Editing a nanobody against the head-to-tail stopper

The target is the head-to-tail stopper, possibly a single domain of it: MNAVVRKARKKPVDIEFMVWPGGAASATPVINWVLEMGGTARWREADATLPELITIDTLEGTMQASPGDVIIRGVEGEFYPCKPGIFRKTYDILEED

The binder is a nanobody of 125 residues, which starts as: QVQLQESGGGLVQPGGSLRLSCAASGFTVSNALMGWFRQAPGKEREFVAASIESLGFTNYADSVKGRFTISTDNAKNTVYLQMNSLNSGDTAVYYCAAGPILRSRSSSPESYDYWGQGTQVTVSS

The two are predicted to dock like this:
Amino acid sequence: MNAVVRKARKKPVDIEFMVWPGGAASATPVINWVLEMGGTARWREADATLPELITIDTLEGTMQASPGDVIIRGVEGEFYPCKPGIFRKTYDILEED
Amino acid sequence: QVQLQESGGGLVQPGGSLRLSCAASGFTVSNALMGWFRQAPGKEREFVAASIESLGFTNYADSVKGRFTISTDNAKNTVYLQMNSLNSGDTAVYYCAAGPILRSRSSSPESYDYWGQGTQVTVSS
């Protein structure tokens, strides 16, 4: 009848990611990566009211990344931004191939 | 105008400890790949440790794992290398380095664009 809090643990899966430190030049590799995977991404210059952003248009919606964000490609091929603080708590970086 | 300045080197007895400091200016250390390398006379430069503080990443050479610790003080924009249980094999000039996140492996010198002048660590009996 009533909902209760239950516990679960995520299955360990590898994801892909890039870090965008900010700026147009550093945005280019991120945009190219999204385009290669079938998405659309654009860098938007800062103006008087809004900061610079990368916008990512996917079949599932539009996502935005701020300077310093991690852009993740999830297991379903979805792109989403992740704050670096959250990333450090939830992922280990893999260096070996 | 990126600048890196190492300090804290010196003469130490085997089994002793030293803490190296790398003060940085012109960028924020927590958002960069920061590395420590060392070079002994007549040898090639060797990877010691690396970190990306904002992402919680650290990497250590096998020869120093468990004895050395890389850490960061964001308020001082400074990276440290705590070196414990030093032995004669640790004698070298130690260099601090900085580079962009995830260009290449953290252990590769090619990942780093900026290098300090070095600080001498001498472990003598």

Residues are numbered sequentially along each chain, without an antibody numbering scheme. The target's site includes a strand from E16 to V19, the loop residue P21, helical residues such as P29, W33, P84 and F87, and a tail running from I93 and L94 into the acidic E95, E96 and D97. At the start, the binder's CDR2 lies against P84, R88, I93 and E95, while its CDR3 reaches F17, V19, E95 and E96.

All structures and outcomes here are computed predictions about the interface, not measurements. Each variant is compared with the parent sequence, meaning the best design up to that point.

Q: Between R105→Y and the parent sequence, which is predicted to bind more strongly?

A: The variant, so the edit is kept. In the binder's CDR3, R105 forms a salt bridge with target E96, whereas tyrosine lies against both E95 and E96. The pose shifts: binder N31 reaches target P21 and G68, and binder E53 loses its salt bridge with R88. The gain may reflect this repositioning as much as the ring itself.

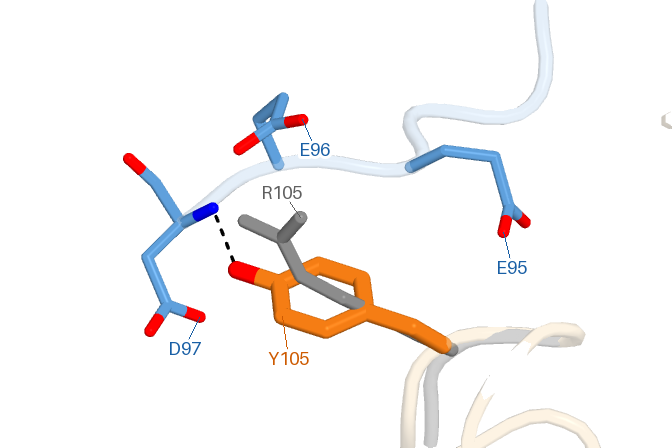
R105→Y near target E95, E96 and D97, with the old binder laid onto the new pose, the old side chain gray, the new one orange and the target's residues blue. Here and below, any dashes link polar atoms that lie close in one sampled model; the discussion ignores those that don't recur across predictions.

Q: Is E53→G/R103→I expected to lose affinity?

A: Yes, a large loss is predicted. In the parent sequence, the backbone of CDR2's E53 hydrogen bonds to target R88, and CDR3's R103 touches M18. The variant cannot be placed reliably. Glycine may loosen CDR2, or isoleucine may replace arginine poorly, but the effects cannot be separated.

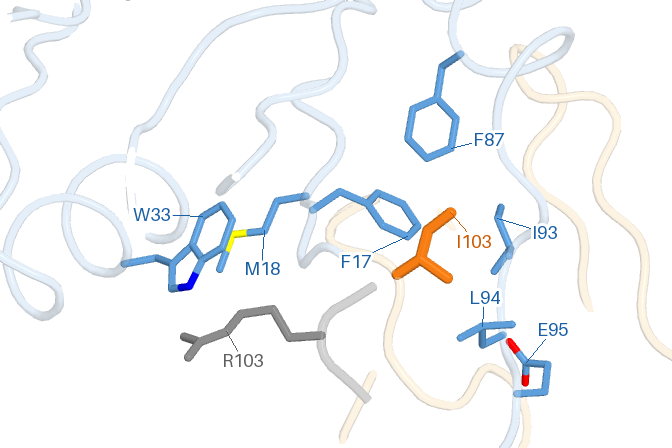
R103→I among target residues including F17, M18 and W33, with the variant laid onto the parent's pose.

Q: Is L102→T/R103→N a predicted improvement?

A: No, it is a step backward. Binder L102 only grazes target F17, and R103 rests on M18. Shorter, polar side chains may suit this greasy stretch of strand poorly, though the variant's placement is too uncertain to tell.

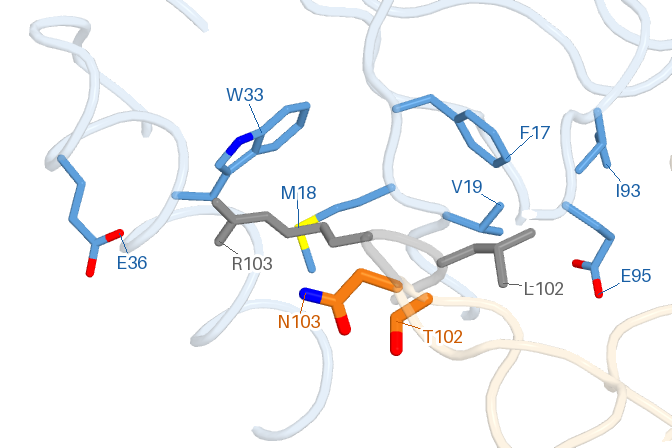
L102→T and R103→N near target residues including F17, M18, V19 and W33.

Q: Does N31→A/I101→V/S108→R leave modelled binding better or worse?

A: Better, and all three edits carry forward. In CDR1, A31 keeps asparagine's contact with target P21 but gives up G68. In CDR3, V101 touches S26 as well as the P29 that isoleucine touched. R108 forms a salt bridge with E96, where serine had no lasting contact. A positive charge plausibly suits the acidic tail, but no edit can take the credit alone.

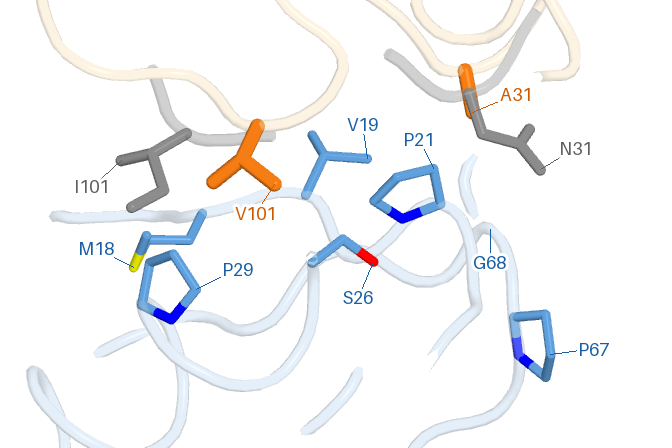
N31→A and I101→V near target residues including P21, S26, P29 and G68.

Q: What does L102→V do to predicted binding?

A: It strengthens it, and the edit stays. Binder L102 leans on target F17, while valine sits against V19 and hydrogen bonds to it, backbone to backbone. Valine favors an extended backbone, which may help CDR3 pair with the target's strand. Threonine shares that shape, but it is polar and came with another edit.

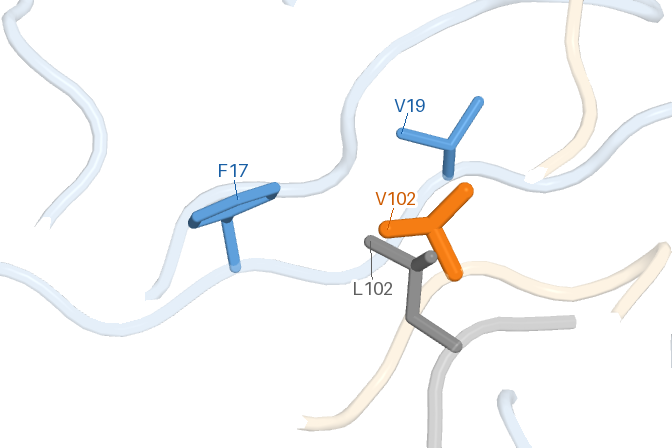
L102→V beside target F17 and V19.

Q: Which is expected to bind more strongly, Y105→Q/S106→G/R108→D or the parent sequence?

A: The parent sequence, by a wide margin. Binder Q105 moves from tyrosine's place on target E95 and E96 to L94 and E95, hydrogen bonding to the L94 backbone. G106 loses serine's hydrogen bonds to E95, and D108 loses arginine's salt bridge with E96. Binder V101 also leaves S26 and P29 for F17 and V19. Removing these bonds while bringing negative charge toward an acidic tail probably accounts for the loss.

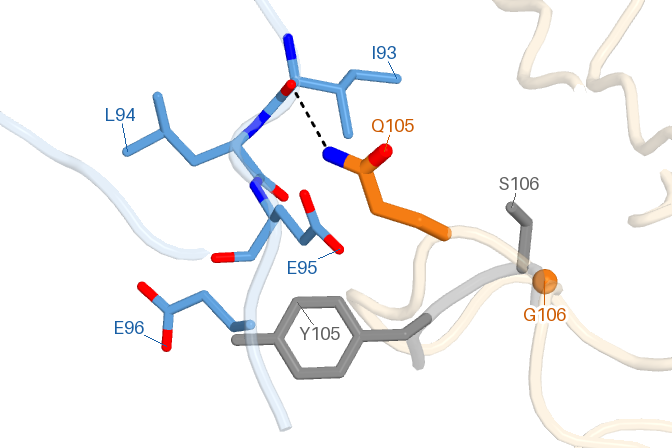
Y105→Q and S106→G beside target I93, L94, E95 and E96.

Q: Does Y105→R cost any predicted affinity?

A: No, it is about preserved, and the parent sequence stays. Binder Y105 covers target E95 and E96. Arginine lies along E96 and D97 and hydrogen bonds to the E96 backbone. Tyrosine's earlier advantage therefore seems to depend on the surrounding sequence, which now includes R108.

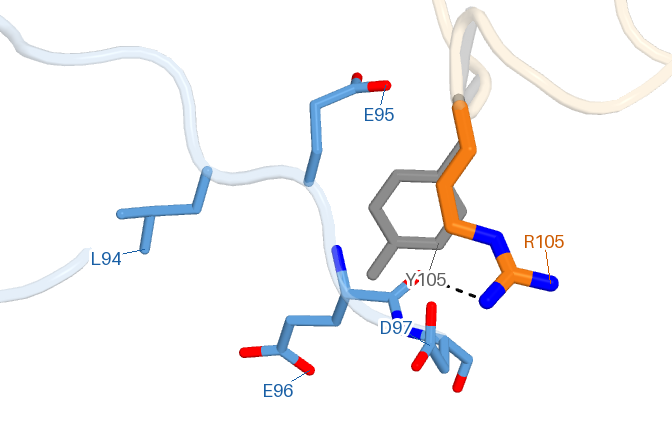
Y105→R beside target L94, E95, E96 and D97.

Q: Is V101→P predicted to improve on the parent sequence?

A: No, it is a long step backward. Binder V101 nestles against target P21, S26 and P29, but with proline no dependable arrangement emerges. Proline restricts the backbone and lacks an amide hydrogen, so it may distort CDR3 just beside the strand pairing at V102.

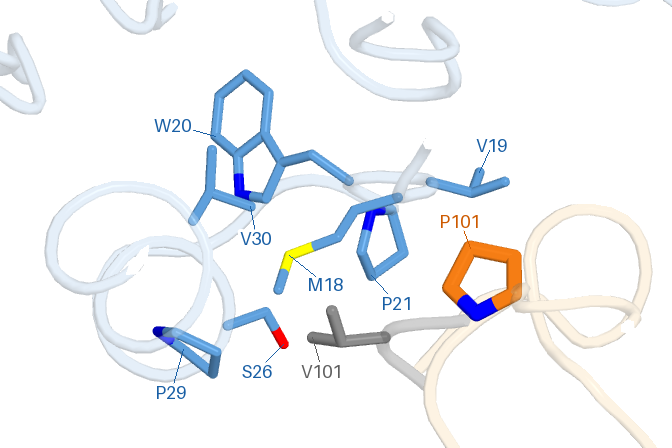
V101→P among target residues including P21, S26 and P29, with the variant laid onto the parent's pose.

Q: Is binding expected to be better or worse with S54→A/P100→L?

A: Better, and both edits are kept. In CDR2, S54 skims target P84 and R88, and alanine skims V19. In CDR3, P100 only brushes V19, P21 and S26, whereas leucine settles against P29.

The pose shifts, bringing binder T28 onto P21, A31 onto V19 and I52 onto F17, while V101 leaves S26 and P29 and V102 leaves V19. Leucine's reach and freer backbone may allow this new hydrophobic fit, although this variant alone cannot separate the edits.

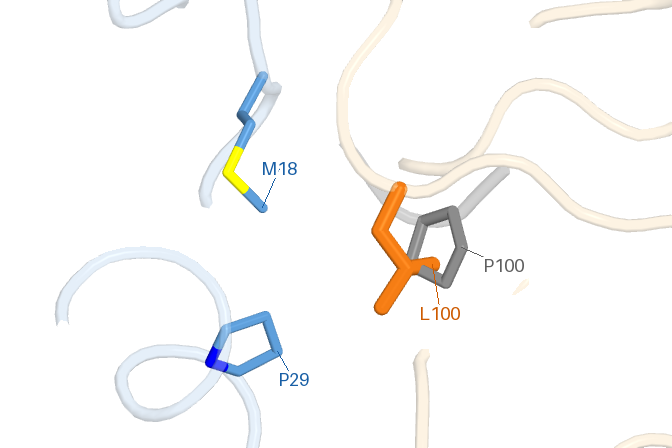
P100→L near target M18 and P29, with the old binder laid onto the new pose.

Q: How does S104→G affect computed binding?

A: It holds steady, and the edit is not taken up. Either residue at this CDR3 position makes only glancing contact with target L94, so the serine side chain seems to contribute little.

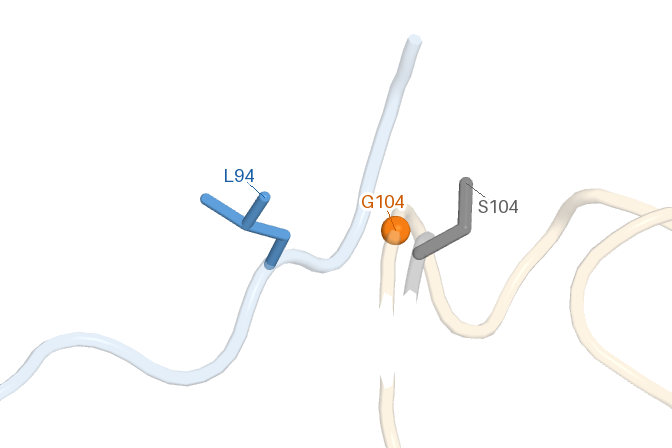
S104→G beside target L94.

Q: Does the prediction rank A31→F/Y105→R/S111→R or the parent sequence as the stronger binder?

A: The parent sequence, by far. Binder F31 touches target V19 and P21, as alanine does, and position 111 stays off the target. Y105 now spans L94 through D97, but arginine reaches only D97, with a salt bridge. Binder S106 gains hydrogen bonds to E95, while T28 loses P21, and I52 and L55 lose I93. Crowding at 31 or thinner coverage of the tail could be responsible, though arginine at 105 was tolerated in the earlier pose.

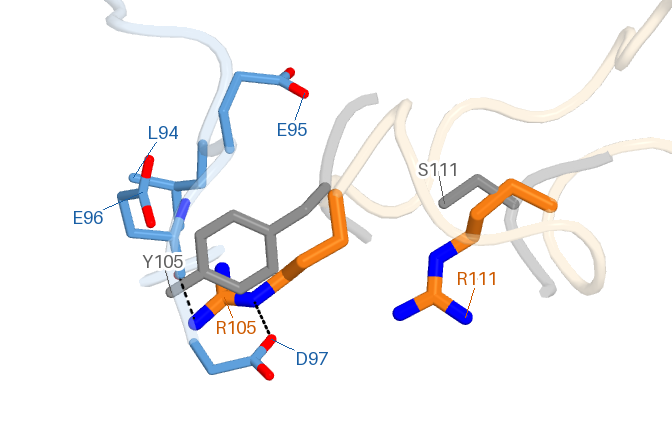
Y105→R and S111→R with target L94, E95, E96 and D97.

Q: Is S104→A/Y105→F/S107→G predicted to give up affinity?

A: No, it is about unchanged, and the parent sequence stands. Binder A104 grazes target L94 as serine does, and F105 covers the same stretch as tyrosine, suggesting that the hydroxyl is dispensable. G107 keeps the backbone pairing with E95 but drops serine's other hydrogen bonds to E95 and E96. Binder R103 also loses its salt bridge with E16, so some polar contacts appear expendable.

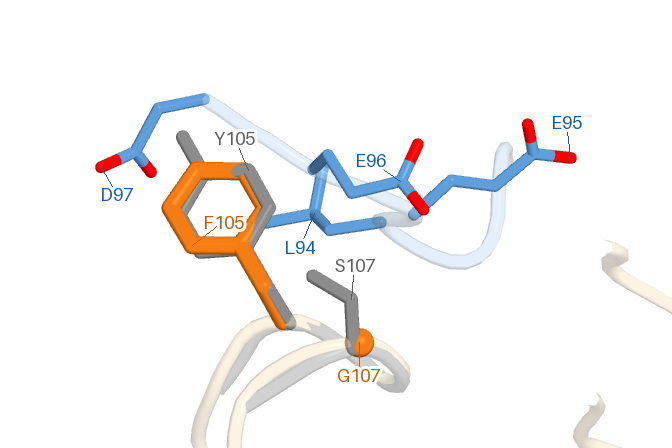
Y105→F and S107→G beside target L94, E95, E96 and D97.

Q: Is L55→Y/F57→I/Y105→I an improvement in modelled binding?

A: No, it is far worse. Binder L55 fills a hydrophobic patch made of target F17, V19, P84, F87 and I93. F57 lies over I93 and E95, and Y105 along the tail. The variant has no trustworthy placement. Tyrosine may be too bulky at 55, and the isoleucines may cover less than the rings, but the blame cannot be assigned.

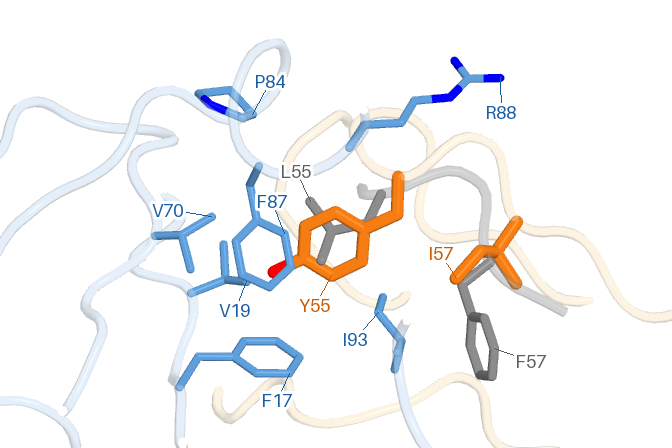
L55→Y and F57→I among target residues including F17, V19, P84, F87 and I93.

Q: Does L100→P make predicted binding better or worse?

A: Worse. Binder L100 rests on target P29, while proline only skims V19 and P21. The pose shifts: V101 returns to P21, S26 and P29, and T28, A31 and I52 lose their contacts with P21, V19 and F17, respectively. Since A54 remains, this reversal points to leucine as the main source of the earlier rearrangement and gain.

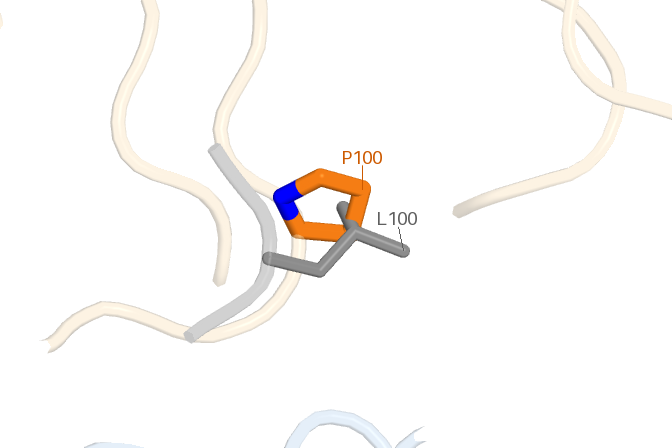
L100→P, with the old binder laid onto the new pose and no target residue close enough to be drawn.

Q: What is L55→D expected to do to binding?

A: It weakens it greatly. Binder L55 sits in the patch around target F17 and F87, but the variant docks differently. D55 forms a salt bridge with target R42, hydrogen bonds through its backbone to R44 and touches the target's T55. Burying a charge among hydrophobic residues is costly, which probably drives the binder from its pose.

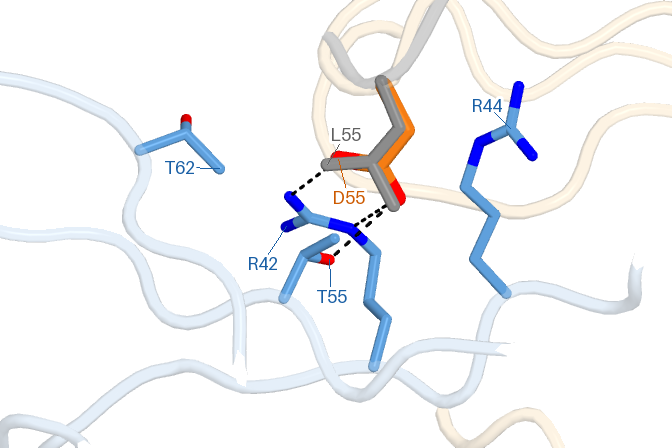
L55→D near target R42, R44, T55 and T62, with the old binder laid onto the new pose.

Q: Set L100→F/V101→T/S106→Q against the parent sequence: which is predicted to bind more strongly?

A: The parent sequence, by a large margin. Its L100 contacts target P29, V101 contacts M18 and W33, and S106 hydrogen bonds to the L94 backbone. The variant cannot be positioned with confidence. Extra bulk at 100 or 106, or a hydroxyl in the greasy surroundings of 101, might each upset CDR3.

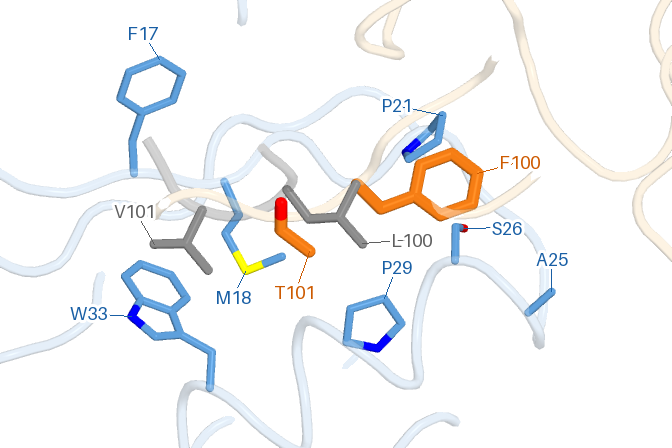
L100→F and V101→T among target residues including M18, P29 and W33.

Q: Does N59→K lose affinity in the prediction?

A: Yes, some is lost. In CDR2, N59 rests against target E95. Lysine keeps that contact and adds salt bridges with E95 and D97 and a hydrogen bond to the E96 backbone, while binder R108 gains a salt bridge with E96. However, I52 loses I93, Y105 loses D97 and S106 loses its backbone pairing with L94. The exposed charge pairs apparently do not repay that disruption.

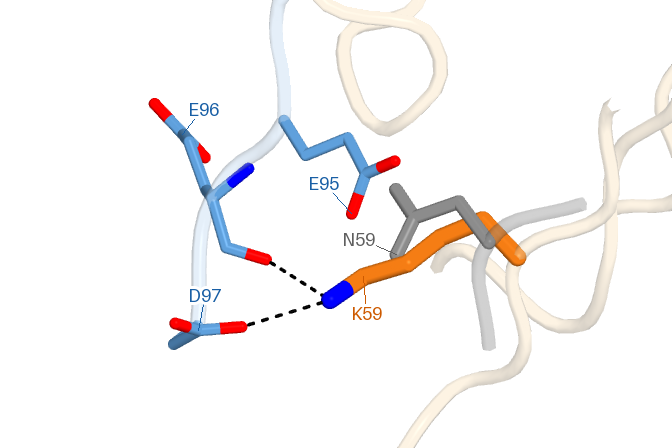
N59→K beside target E95, E96 and D97.

The best design overall carries N31→A/S54→A/P100→L/I101→V/L102→V/R105→Y/S108→R. It is predicted to bind far better than the start, with a confidently modelled interface. Its sequence is: QVQLQESGGGLVQPGGSLRLSCAASGFTVSAALMGWFRQAPGKEREFVAASIEALGFTNYADSVKGRFTISTDNAKNTVYLQMNSLNSGDTAVYYCAAGLVVRSYSSRPESYDYWGQGTQVTVSS

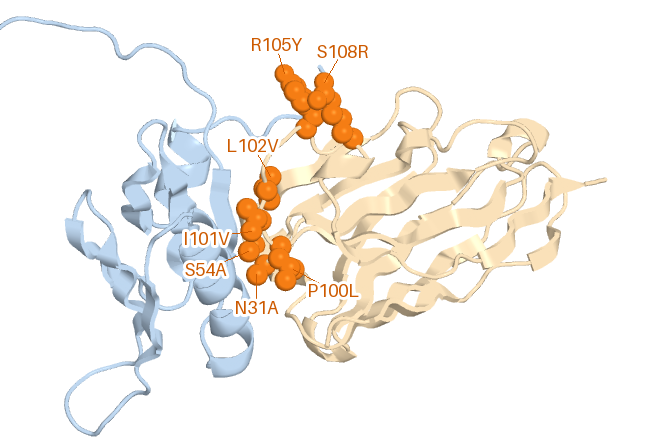
The whole final complex, with the target pale blue, the binder pale orange and the side chains that differ from the start as orange spheres.

What does this target want from a binder? The predictions favor a hydrophobic center, with binder L55 in the patch of target F17, V19, P84, F87 and I93, flanked by I52 and F57. They favor leucine at 100 against P29, valine at 101 against M18 and W33, and valine at 102, whose backbone pairs with F17 in the final pose. A small residue at 31 fits beside V19 and P21.

Along the target's tail, the favored arrangement has an aromatic ring at 105 and small residues at 106 and 107 that pair with the backbone of L94 and E95. Binder R103 meets E16 and E36, and R108 meets D97, though neither was tested alone. Position 104 tolerates serine, glycine or alanine.

The predictions disfavor aspartate at 55, proline at 100 or 101, and lysine at 59. Acid at 108, added bulk at 31, 55 or 100, and replacement of R103 are suspect, but appear only in combinations. Extra salt bridges seem worthwhile only when they leave the hydrophobic fit and backbone pairing intact.